# Shaping a nanobody against a bacterial copper chaperone

The surface covered by this nanobody was mostly a spread of β-strands, with a few loops and a piece of helix at its margins. It belonged to our target, a bacterial copper chaperone, and it mixed hydrophobic, small polar and charged side chains.

The target sequence: MKIIKFKTNMNSEGRVAGVAPFLDGSENISSWQVNTEHPDKVLSVAGEQIEPGQIKELVKKAGFEAEVIRVQGIGGVDL

The starting nanobody: EVQLVESGGGLVQPGGSLTLSCAASGSISSMNILAWYRQAPGKKRELVAGIINRGRTKYMDSVKGRFTISRDNAKNSVYLQMNSLRAEDTAVYYCAAFTLYYTPDSDKDSYWGQGTLVTVSS

Predicted complex (target, then binder):
């Protein structure tokens, strides 16, 4: 399990709704959330076999931008 | 702030069953991921079972069909039913909760209990 955090330009619930089909369509993504109230509009993504570049491309396909802030491994091993 | 306390560990014979419980001091309904981990002496901590977003469950391969993770939001608790126990299941078991909230003043994405020992031996 990894958690990857991104700075984004998703500054509204409408933009978050626009990215949802792309993120929800990935079987490797276990959970995601956007904090639109944070200045950086932080997207957090949890999954087992996720990589920053993969998520960045999904967000770009939805018409938005993402820059990785942090990659964090949780629990030592993947499921 | 969430505090997690595990209980239900003990000594059990091979083939036996135990139910682990994890009581939370804060609401677990807002957590994105709830999980049980285990750590045997001299080994890395490993994910045993998880409840992820939308209620999906995941299990490590060696416990599939033997272990069941569940939650009760009304009791603010997480459970691990362990059946057909084997010597290799001997470990300290930890309850964990994970949040995807990002706050500028917090680096706390995970909450961990102190663990409960499970020993499987004849």
């Amino acid at each position: 399990m990894k958690i990857i955090k991104f700075k984004t330009n998703m500054n509204s619930e409408g933009r978050v709704a626009g990215v949802a089909p792309f993120l929800d369509g990935s079987e490797n993504i276990s959970s995601w959330q956007v904090n639109t109230e944070h200045p950086d509009k932080v997207l957090s993504v949890a999954g087992e076999q996720i990589e920053p570049g993969q998520i960045k491309e999904l967000v770009k396909k939805a018409g938005f931008e993402a820059e990785v802030i942090r990659v964090q491994g949780i629990g030592g091993v993947d499921l | 702030e969430v505090q997690l306390v595990e209980s239900g560990g003990g000594l059990v014979q091979p083939g036996g069953s135990l139910t682990l419980s994890c009581a939370a001091s804060g609401s677990i309904s807002s957590m994105n991921i709830l999980a049980w981990y285990r750590q045997a002496p001299g080994k890395k901590r490993e994910l045993v079972a998880g409840i992820i977003n939308r209620g999906r469950t995941k299990y490590m391969d060696s416990v599939k069909g033997r272990f069941t993770i569940s939650r009760d939001n009304a009791k603010n608790s997480v459970y691990l039913q362990m059946n057909s126990l084997r010597a290799e299941d001997t470990a300290v078991y930890y309850c964990a909760a994970f949040t995807l909230y990002y706050t500028p003043d917090s680096d706390k994405d995970s909450y961990w209990g102190q663990g409960t020992l499970v020993t499987v031996s004849s």

Residues are numbered sequentially along each chain, not by an antibody scheme. All the structures, and every verdict on whether binding grew, shrank or held, came from computation rather than measurement.

At the outset, the nanobody's CDR3 loop lay across the strands, CDR2 met target D24, S30 and S31, and CDR1 touched target M1. Each variant was made from the best design so far, the incumbent, and compared with it. All substitutions were in the binder.

## 1. S110D

We begin in CDR3, where S110, which had no lasting contact with the target, became aspartate. The predicted effect was neutral, and the starting design stayed. The new side chain only grazed target Q72 and I74, probably too lightly to matter.

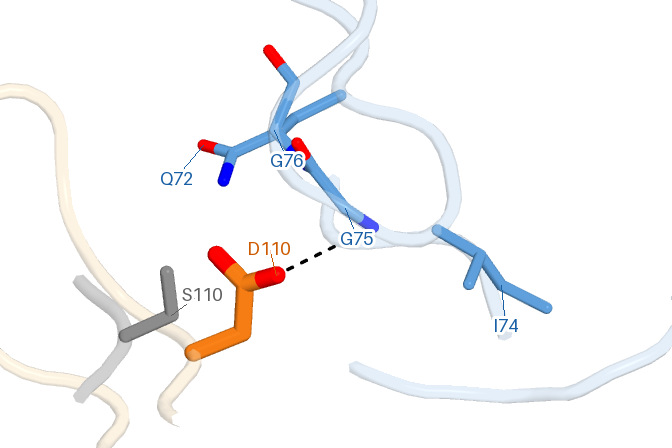
S110D near target Q72 and I74, with the old side chain in gray, the new one in orange and target residues in blue. Each close-up shows one of several predicted models, with close polar atoms joined by dashes; the text goes by what most predictions agree on, which may be fewer bonds.

## 2. R54N

In CDR2, R54 formed a salt bridge with D24 on the target's helix. With asparagine in its place, the variant ranked worse and could not be placed reliably on the target. A shorter, uncharged side chain presumably could not replace the charge pair.

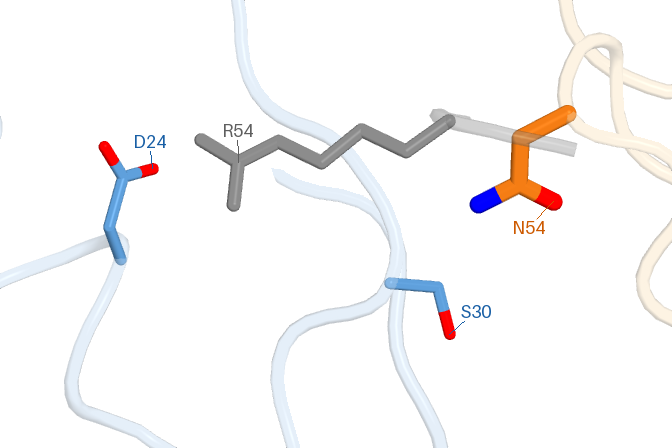
R54N beside target D24 and S30.

## 3. L100W

L100 of CDR3 nestled among target I3, S31, W32, S44 and A46, with a backbone hydrogen bond to S44. Tryptophan here came out behind in the prediction. No dependable pose emerged, but the large indole may have been a poor fit for the space leucine filled.

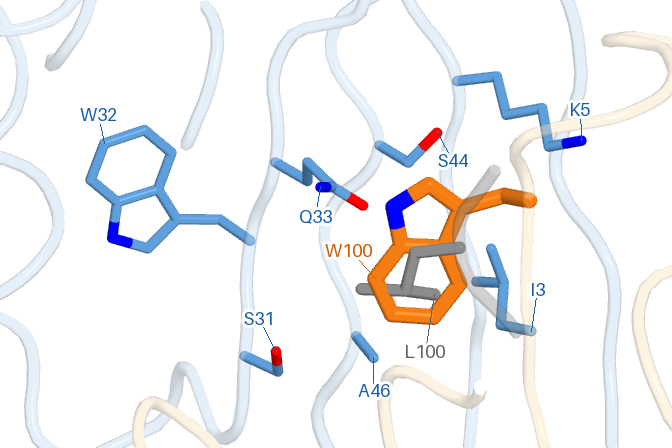
L100W among target I3, S31, W32, S44 and A46.

## 4. L100I/P104I/D107E

This variant altered L100 in its niche on the strands, P104, which rested on target H38, and D107, which brushed target R70. The predicted effect was negative, and the binding geometry was uncertain. Isoleucine branches closer to the backbone than leucine and might have fitted position 100 poorly, but none of these CDR3 substitutions could be blamed individually.

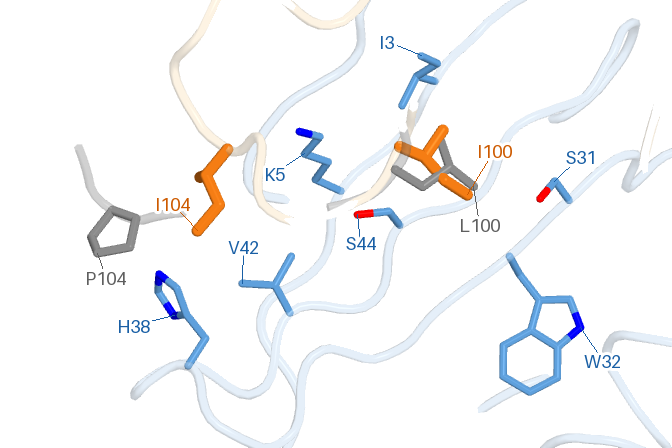
L100I and P104I with target I3, S31, W32, H38 and S44.

## 5. R54T

Threonine was next to replace R54, the partner of target D24. It came out behind in the prediction, with no trustworthy pose. Like asparagine, threonine can form hydrogen bonds, but it lacks the reach and positive charge that this site seemed to favor.

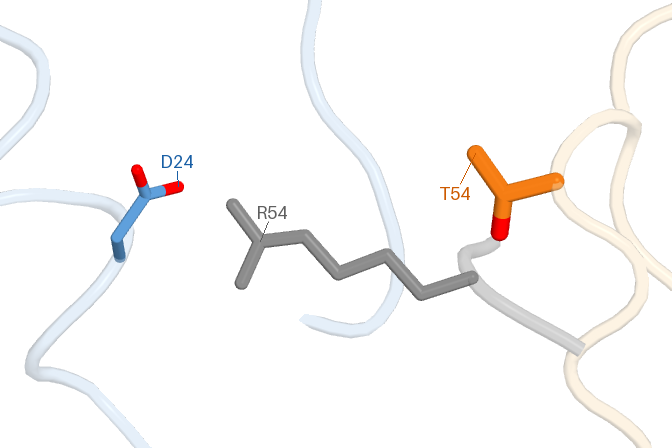
R54T beside target D24.

## 6. Y102I

Y102 in CDR3 lay against target K5, H38 and V42 and made a backbone hydrogen bond to target N35. The isoleucine variant ranked worse. Its contacts could not be assigned with confidence, though a branched aliphatic group was plausibly a poor substitute for a flat, polar-tipped ring.

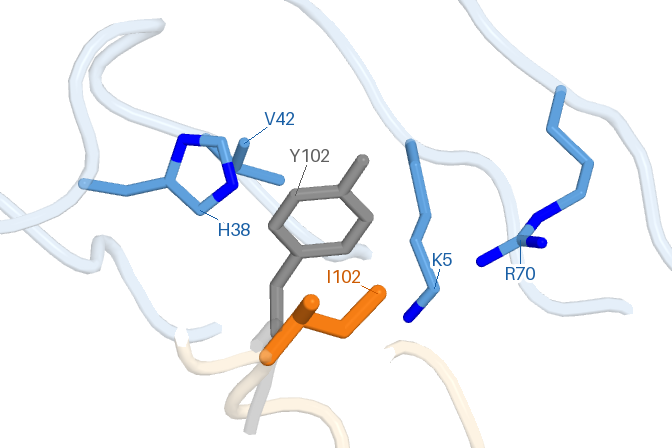
Y102I with target K5, H38 and V42.

## 7. P104N

P104, the CDR3 proline resting on target H38, became asparagine. The predicted effect was positive, and this variant became the incumbent.

N104 only skimmed target H38 and R70, but other contacts rearranged. Binder T103 settled against target N35, and framework L47 against target E48. Binder Y102 moved its backbone hydrogen bond from target N35 to K5 and lost its packing against K5 and H38. Because proline restricts the backbone, its removal may have let the loop sit more comfortably.

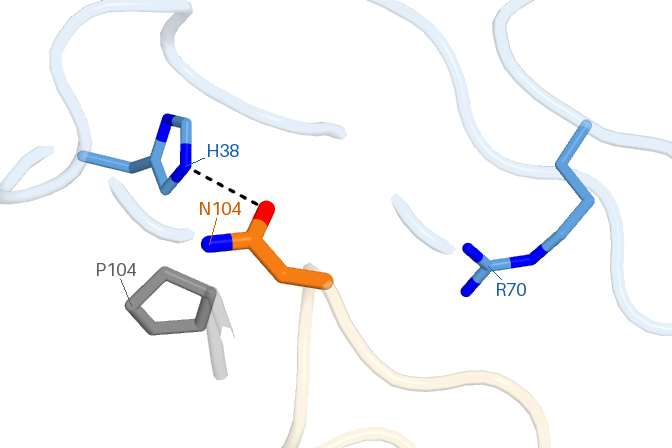
P104N near target H38 and R70, with the old binder laid onto the new pose.

## 8. Y101D

In the new incumbent, Y101 of CDR3 made only glancing contact with target Q33. Aspartate there ranked about the same and was not kept. D101 brushed target K5 and Q33, and binder L100 gained a backbone hydrogen bond to that glutamine. Binder Y102 lost its bond to target K5 and displaced its neighbor T103 as the contact for target N35. These exchanges apparently balanced out.

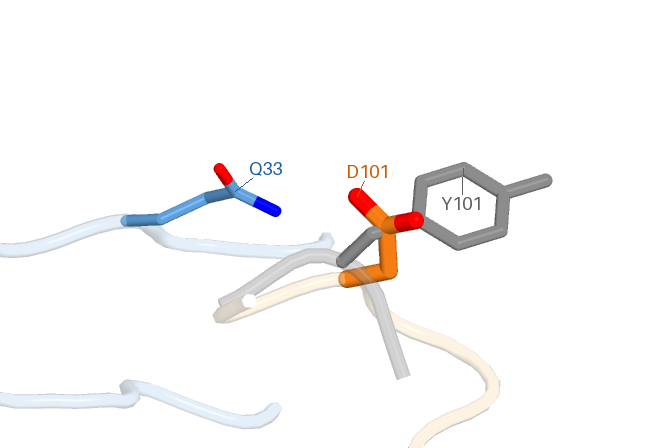
Y101D beside target Q33.

## 9. L100Y

Tyrosine replaced L100, then surrounded by target I3, S31, W32, Q33, S44 and A46. This variant came out far behind in the prediction and yielded no reliable pose. Together with the tryptophan result, it suggested that the niche was ill suited to large aromatic rings.

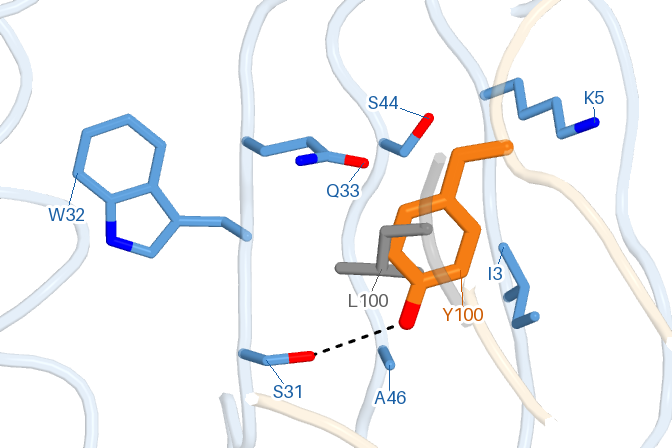
L100Y among target I3, S31, W32, Q33, S44 and A46.

## 10. T103Y

T103 of CDR3, which touched target N35 and V42, became tyrosine. The prediction came out level, so the incumbent stayed. Y103 leaned on target H38 and formed a backbone hydrogen bond with it. Meanwhile binder Y102 regained its packing against target K5 and H38 and switched its backbone bond back to N35. The loop seemed to have two comparably good arrangements.

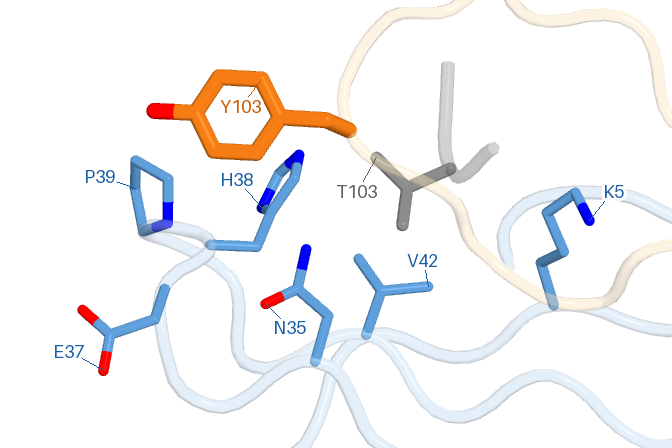
T103Y with target N35, H38 and V42.

## 11. I52L/N53S/S110D

Here two CDR2 substitutions joined one in CDR3. Beforehand, I52 rested on target S30, N53 grazed target S30 and S31, and S110 just reached target Q72. The combination ranked far better, and all three substitutions were carried forward.

L52 kept the contact with target S30. S53 lay against target S31 and hydrogen-bonded to the backbone of S30, including a bond from main chain to main chain. D110 rested on target I74. Elsewhere, binder R56 gained hydrogen bonds to the backbone of target I29 and S30, and Y101 bonded to target N35. Binder Y102 lost its bond to target K5, and T103 its contact with target N35.

The smaller serine may have let CDR2 approach the target's backbone. S110D alone had been neutral in the starting design, which hinted at CDR2, but no single substitution could be credited.

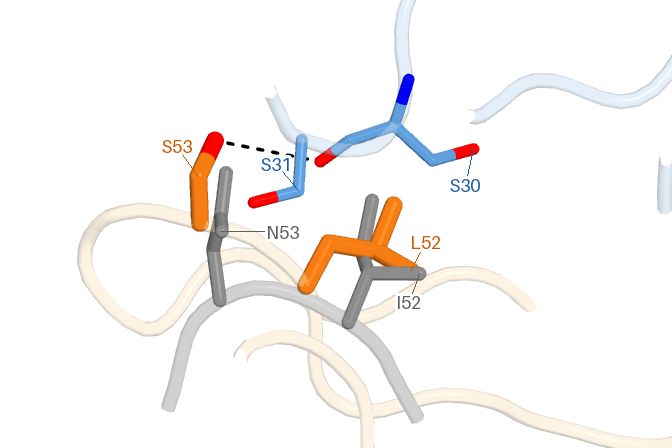
I52L and N53S beside target S30 and S31.

## 12. N32Y/F98Y/Y101D

N32 in CDR1 hydrogen-bonded to target Q33. In CDR3, F98 touched target I74, while Y101 lay against target Q33 and N35 and bonded to the latter. Changing all three had a strongly negative predicted effect and left the pose unresolved. Disrupted polar contacts were one possible cause. Y101D had been neutral earlier, but that was before Y101 gained its hydrogen bond, so any of the three could have contributed.

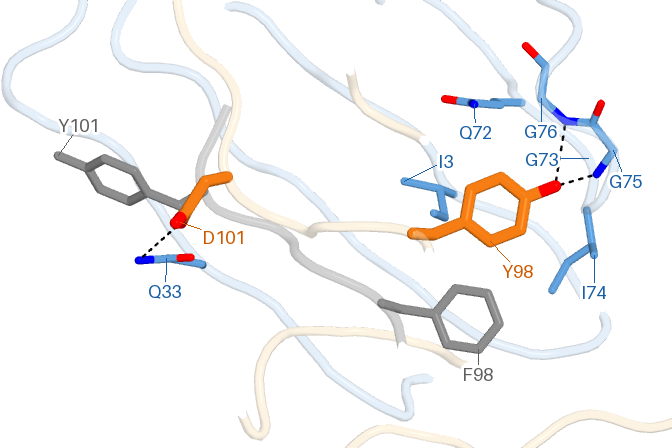
F98Y and Y101D with target I3, Q33 and I74.

## 13. L100S

L100, still seated among target I3, S31, W32, S44 and A46, was shortened to serine. The variant ranked far worse, without a credible placement on the target. A small polar group probably left the niche underfilled. With the larger aromatics also disfavored, a medium-sized hydrophobic side chain looked the best match.

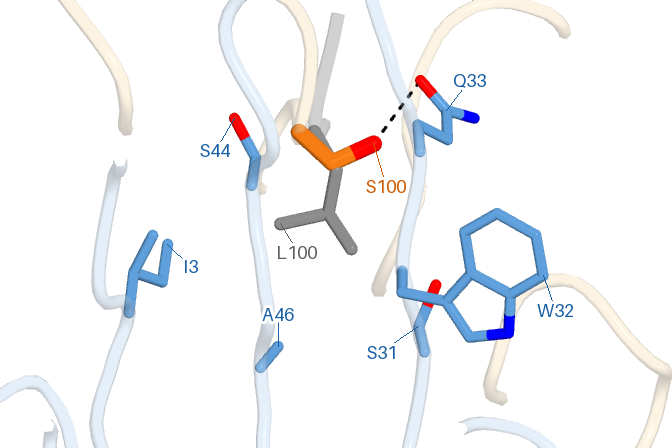
L100S among target I3, S31, W32, S44 and A46.

## 14. F98Y

Taken alone, F98Y added a hydroxyl to the ring that touched target I74. It came out behind in the prediction. Y98 still touched that isoleucine, so the contacts did not explain the loss, although partly burying a hydroxyl may have carried a cost.

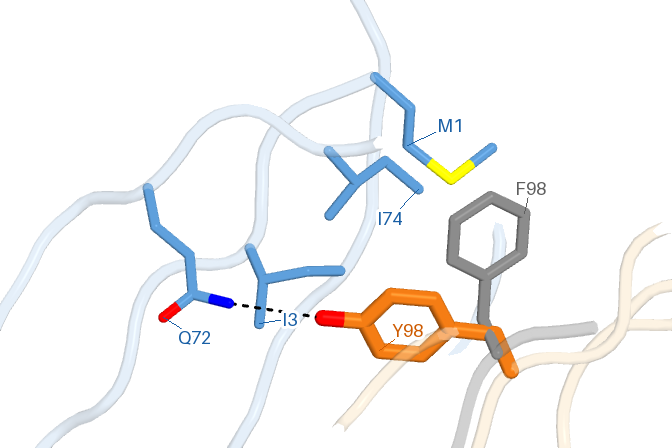
F98Y near target M1, I3 and I74.

## 15. D110R

Arginine reversed the charge of D110, which lay against target I74. The predicted effect was large and negative. R110 only brushed target Q72, and the nanobody shifted. Binder I33 left target S31 for I3 and I74, and framework Y37 bonded to the backbone of target I74. Binder N32 lost its bond to target Q33, and S53 its main-chain bond to target S30. Since serine and aspartate had both been accommodated, arginine's bulk or positive charge was the likely problem.

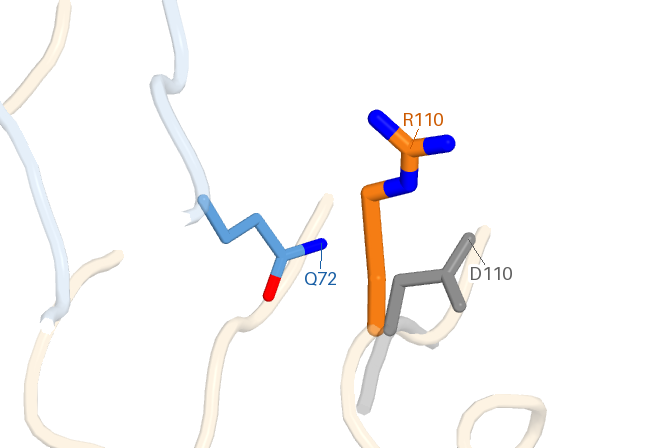
D110R near target Q72, with the old binder overlaid on the new pose.

## 16. R56S

R56 of CDR2 hydrogen-bonded to the backbone of target I29 and S30. With serine there, the design ranked far worse. S56 found no lasting partner, and the pose moved. Binder N32 lost its bond to target Q33, and I33 exchanged target M1 and S31 for I3. Binder L52 picked up target M1, and S53 bonded to target S31. The long arginine had probably helped hold CDR2 in register.

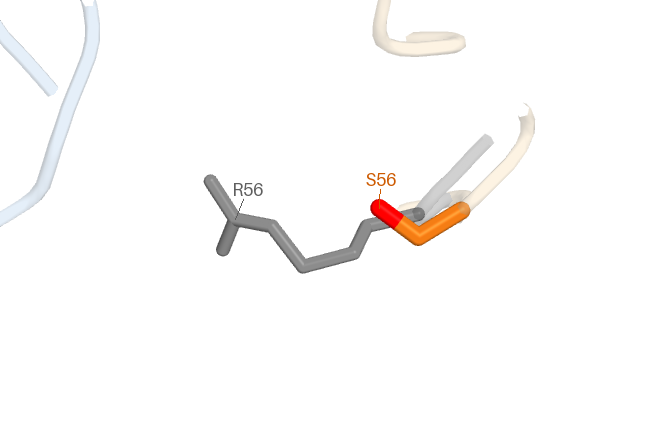
R56S with the old binder laid onto the new pose and no target residue near enough to draw.

## 17. R54G

Glycine removed the side chain of R54, which both leaned on target D24 and formed a salt bridge with it. The variant came out far behind in the prediction. G54 made no steady contact, binder S53 and R56 lost bonds to the backbone of target S30 and I29 respectively, and binder D109 lost touch with target I3. Losing the charge pair, perhaps along with added flexibility, seemed to loosen the wider interface.

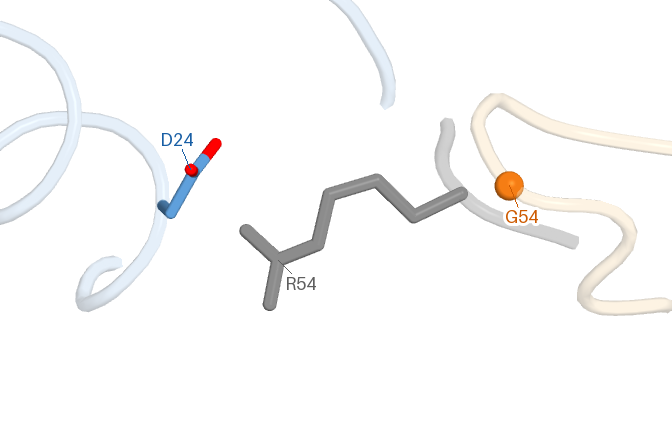
R54G beside target D24.

## 18. Y102F

Phenylalanine removed only the hydroxyl of Y102, which sat against target K5, H38 and V42 with a backbone bond to target N35. The predicted effect was strongly negative, and no pose could be trusted. The hydroxyl appeared to matter, but it had no identified hydrogen bond, so the contacts left the reason open.

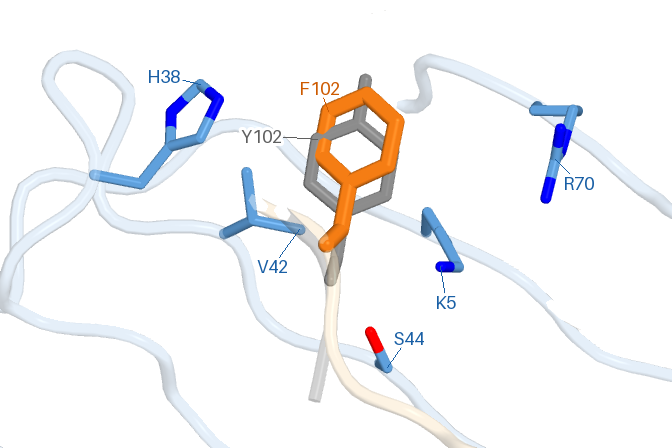
Y102F with target K5, H38, V42 and S44.

## 19. D109T

D109 in CDR3 touched target I3 and formed salt bridges with target K5 and R70. Threonine in its place came out far ahead in the prediction, giving a new incumbent.

T109 kept the contact with target I3 and gave up the salt bridges. Framework Y37 gained a hydrogen bond to target E48, and binder D110 one to the backbone of target G75. Binder F98 and D110 left target I74, and W112 left target G75. Threonine's methyl group may have suited the neighboring isoleucine better than a carboxylate did, and salt bridges do not always repay the cost of stripping water from charges.

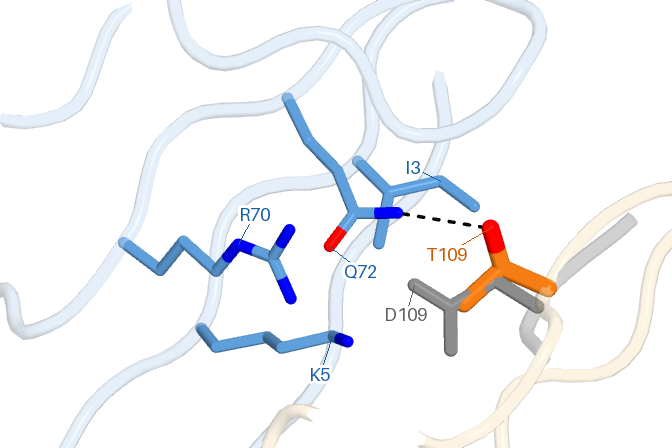
D109T with target I3, K5 and R70.

## What this target wanted from a binder

The overall best design carried I52L/N53S/P104N/D109T/S110D. It ranked far better than the start, and its interface was predicted with confidence.

Its sequence: EVQLVESGGGLVQPGGSLTLSCAASGSISSMNILAWYRQAPGKKRELVAGILSRGRTKYMDSVKGRFTISRDNAKNSVYLQMNSLRAEDTAVYYCAAFTLYYTNDSDKTDYWGQGTLVTVSS

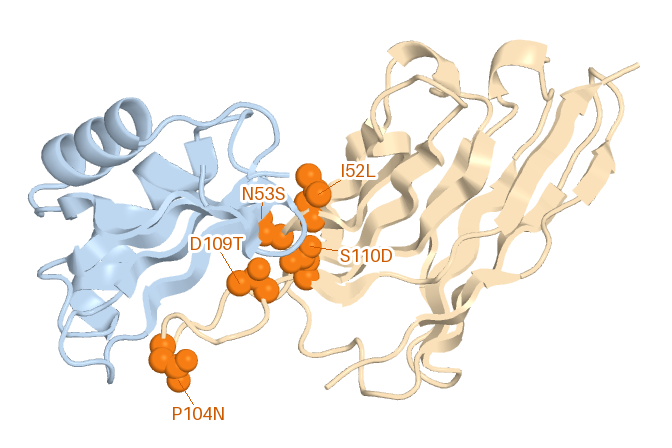
The whole final complex, with the target in pale blue, the binder in pale orange and side chains that differ from the start as orange spheres.

On the strands, the predictions favored leucine at binder position 100, among target I3, S31, W32, S44 and A46, and tyrosine at 102, against target K5, H38 and V42. In CDR2, they favored arginine at 54 for target D24 and at 56 for the backbone of target I29 and S30. Leucine at 52, serine at 53 and aspartate at 110 were favored as a group.

Elsewhere in CDR3, the predictions preferred asparagine to proline at 104, threonine to aspartate at 109, and phenylalanine to tyrosine at 98. Binder positions 101 and 103 each tolerated a lone substitution in an earlier incumbent.

The predictions argued against large aromatics or serine at 100, isoleucine or phenylalanine at 102, shortening the arginines at 54 and 56, and arginine at 110. They also favored judging each charge in its setting: the salt bridge from binder 54 appeared worth keeping, while position 109 did better with a neutral side chain.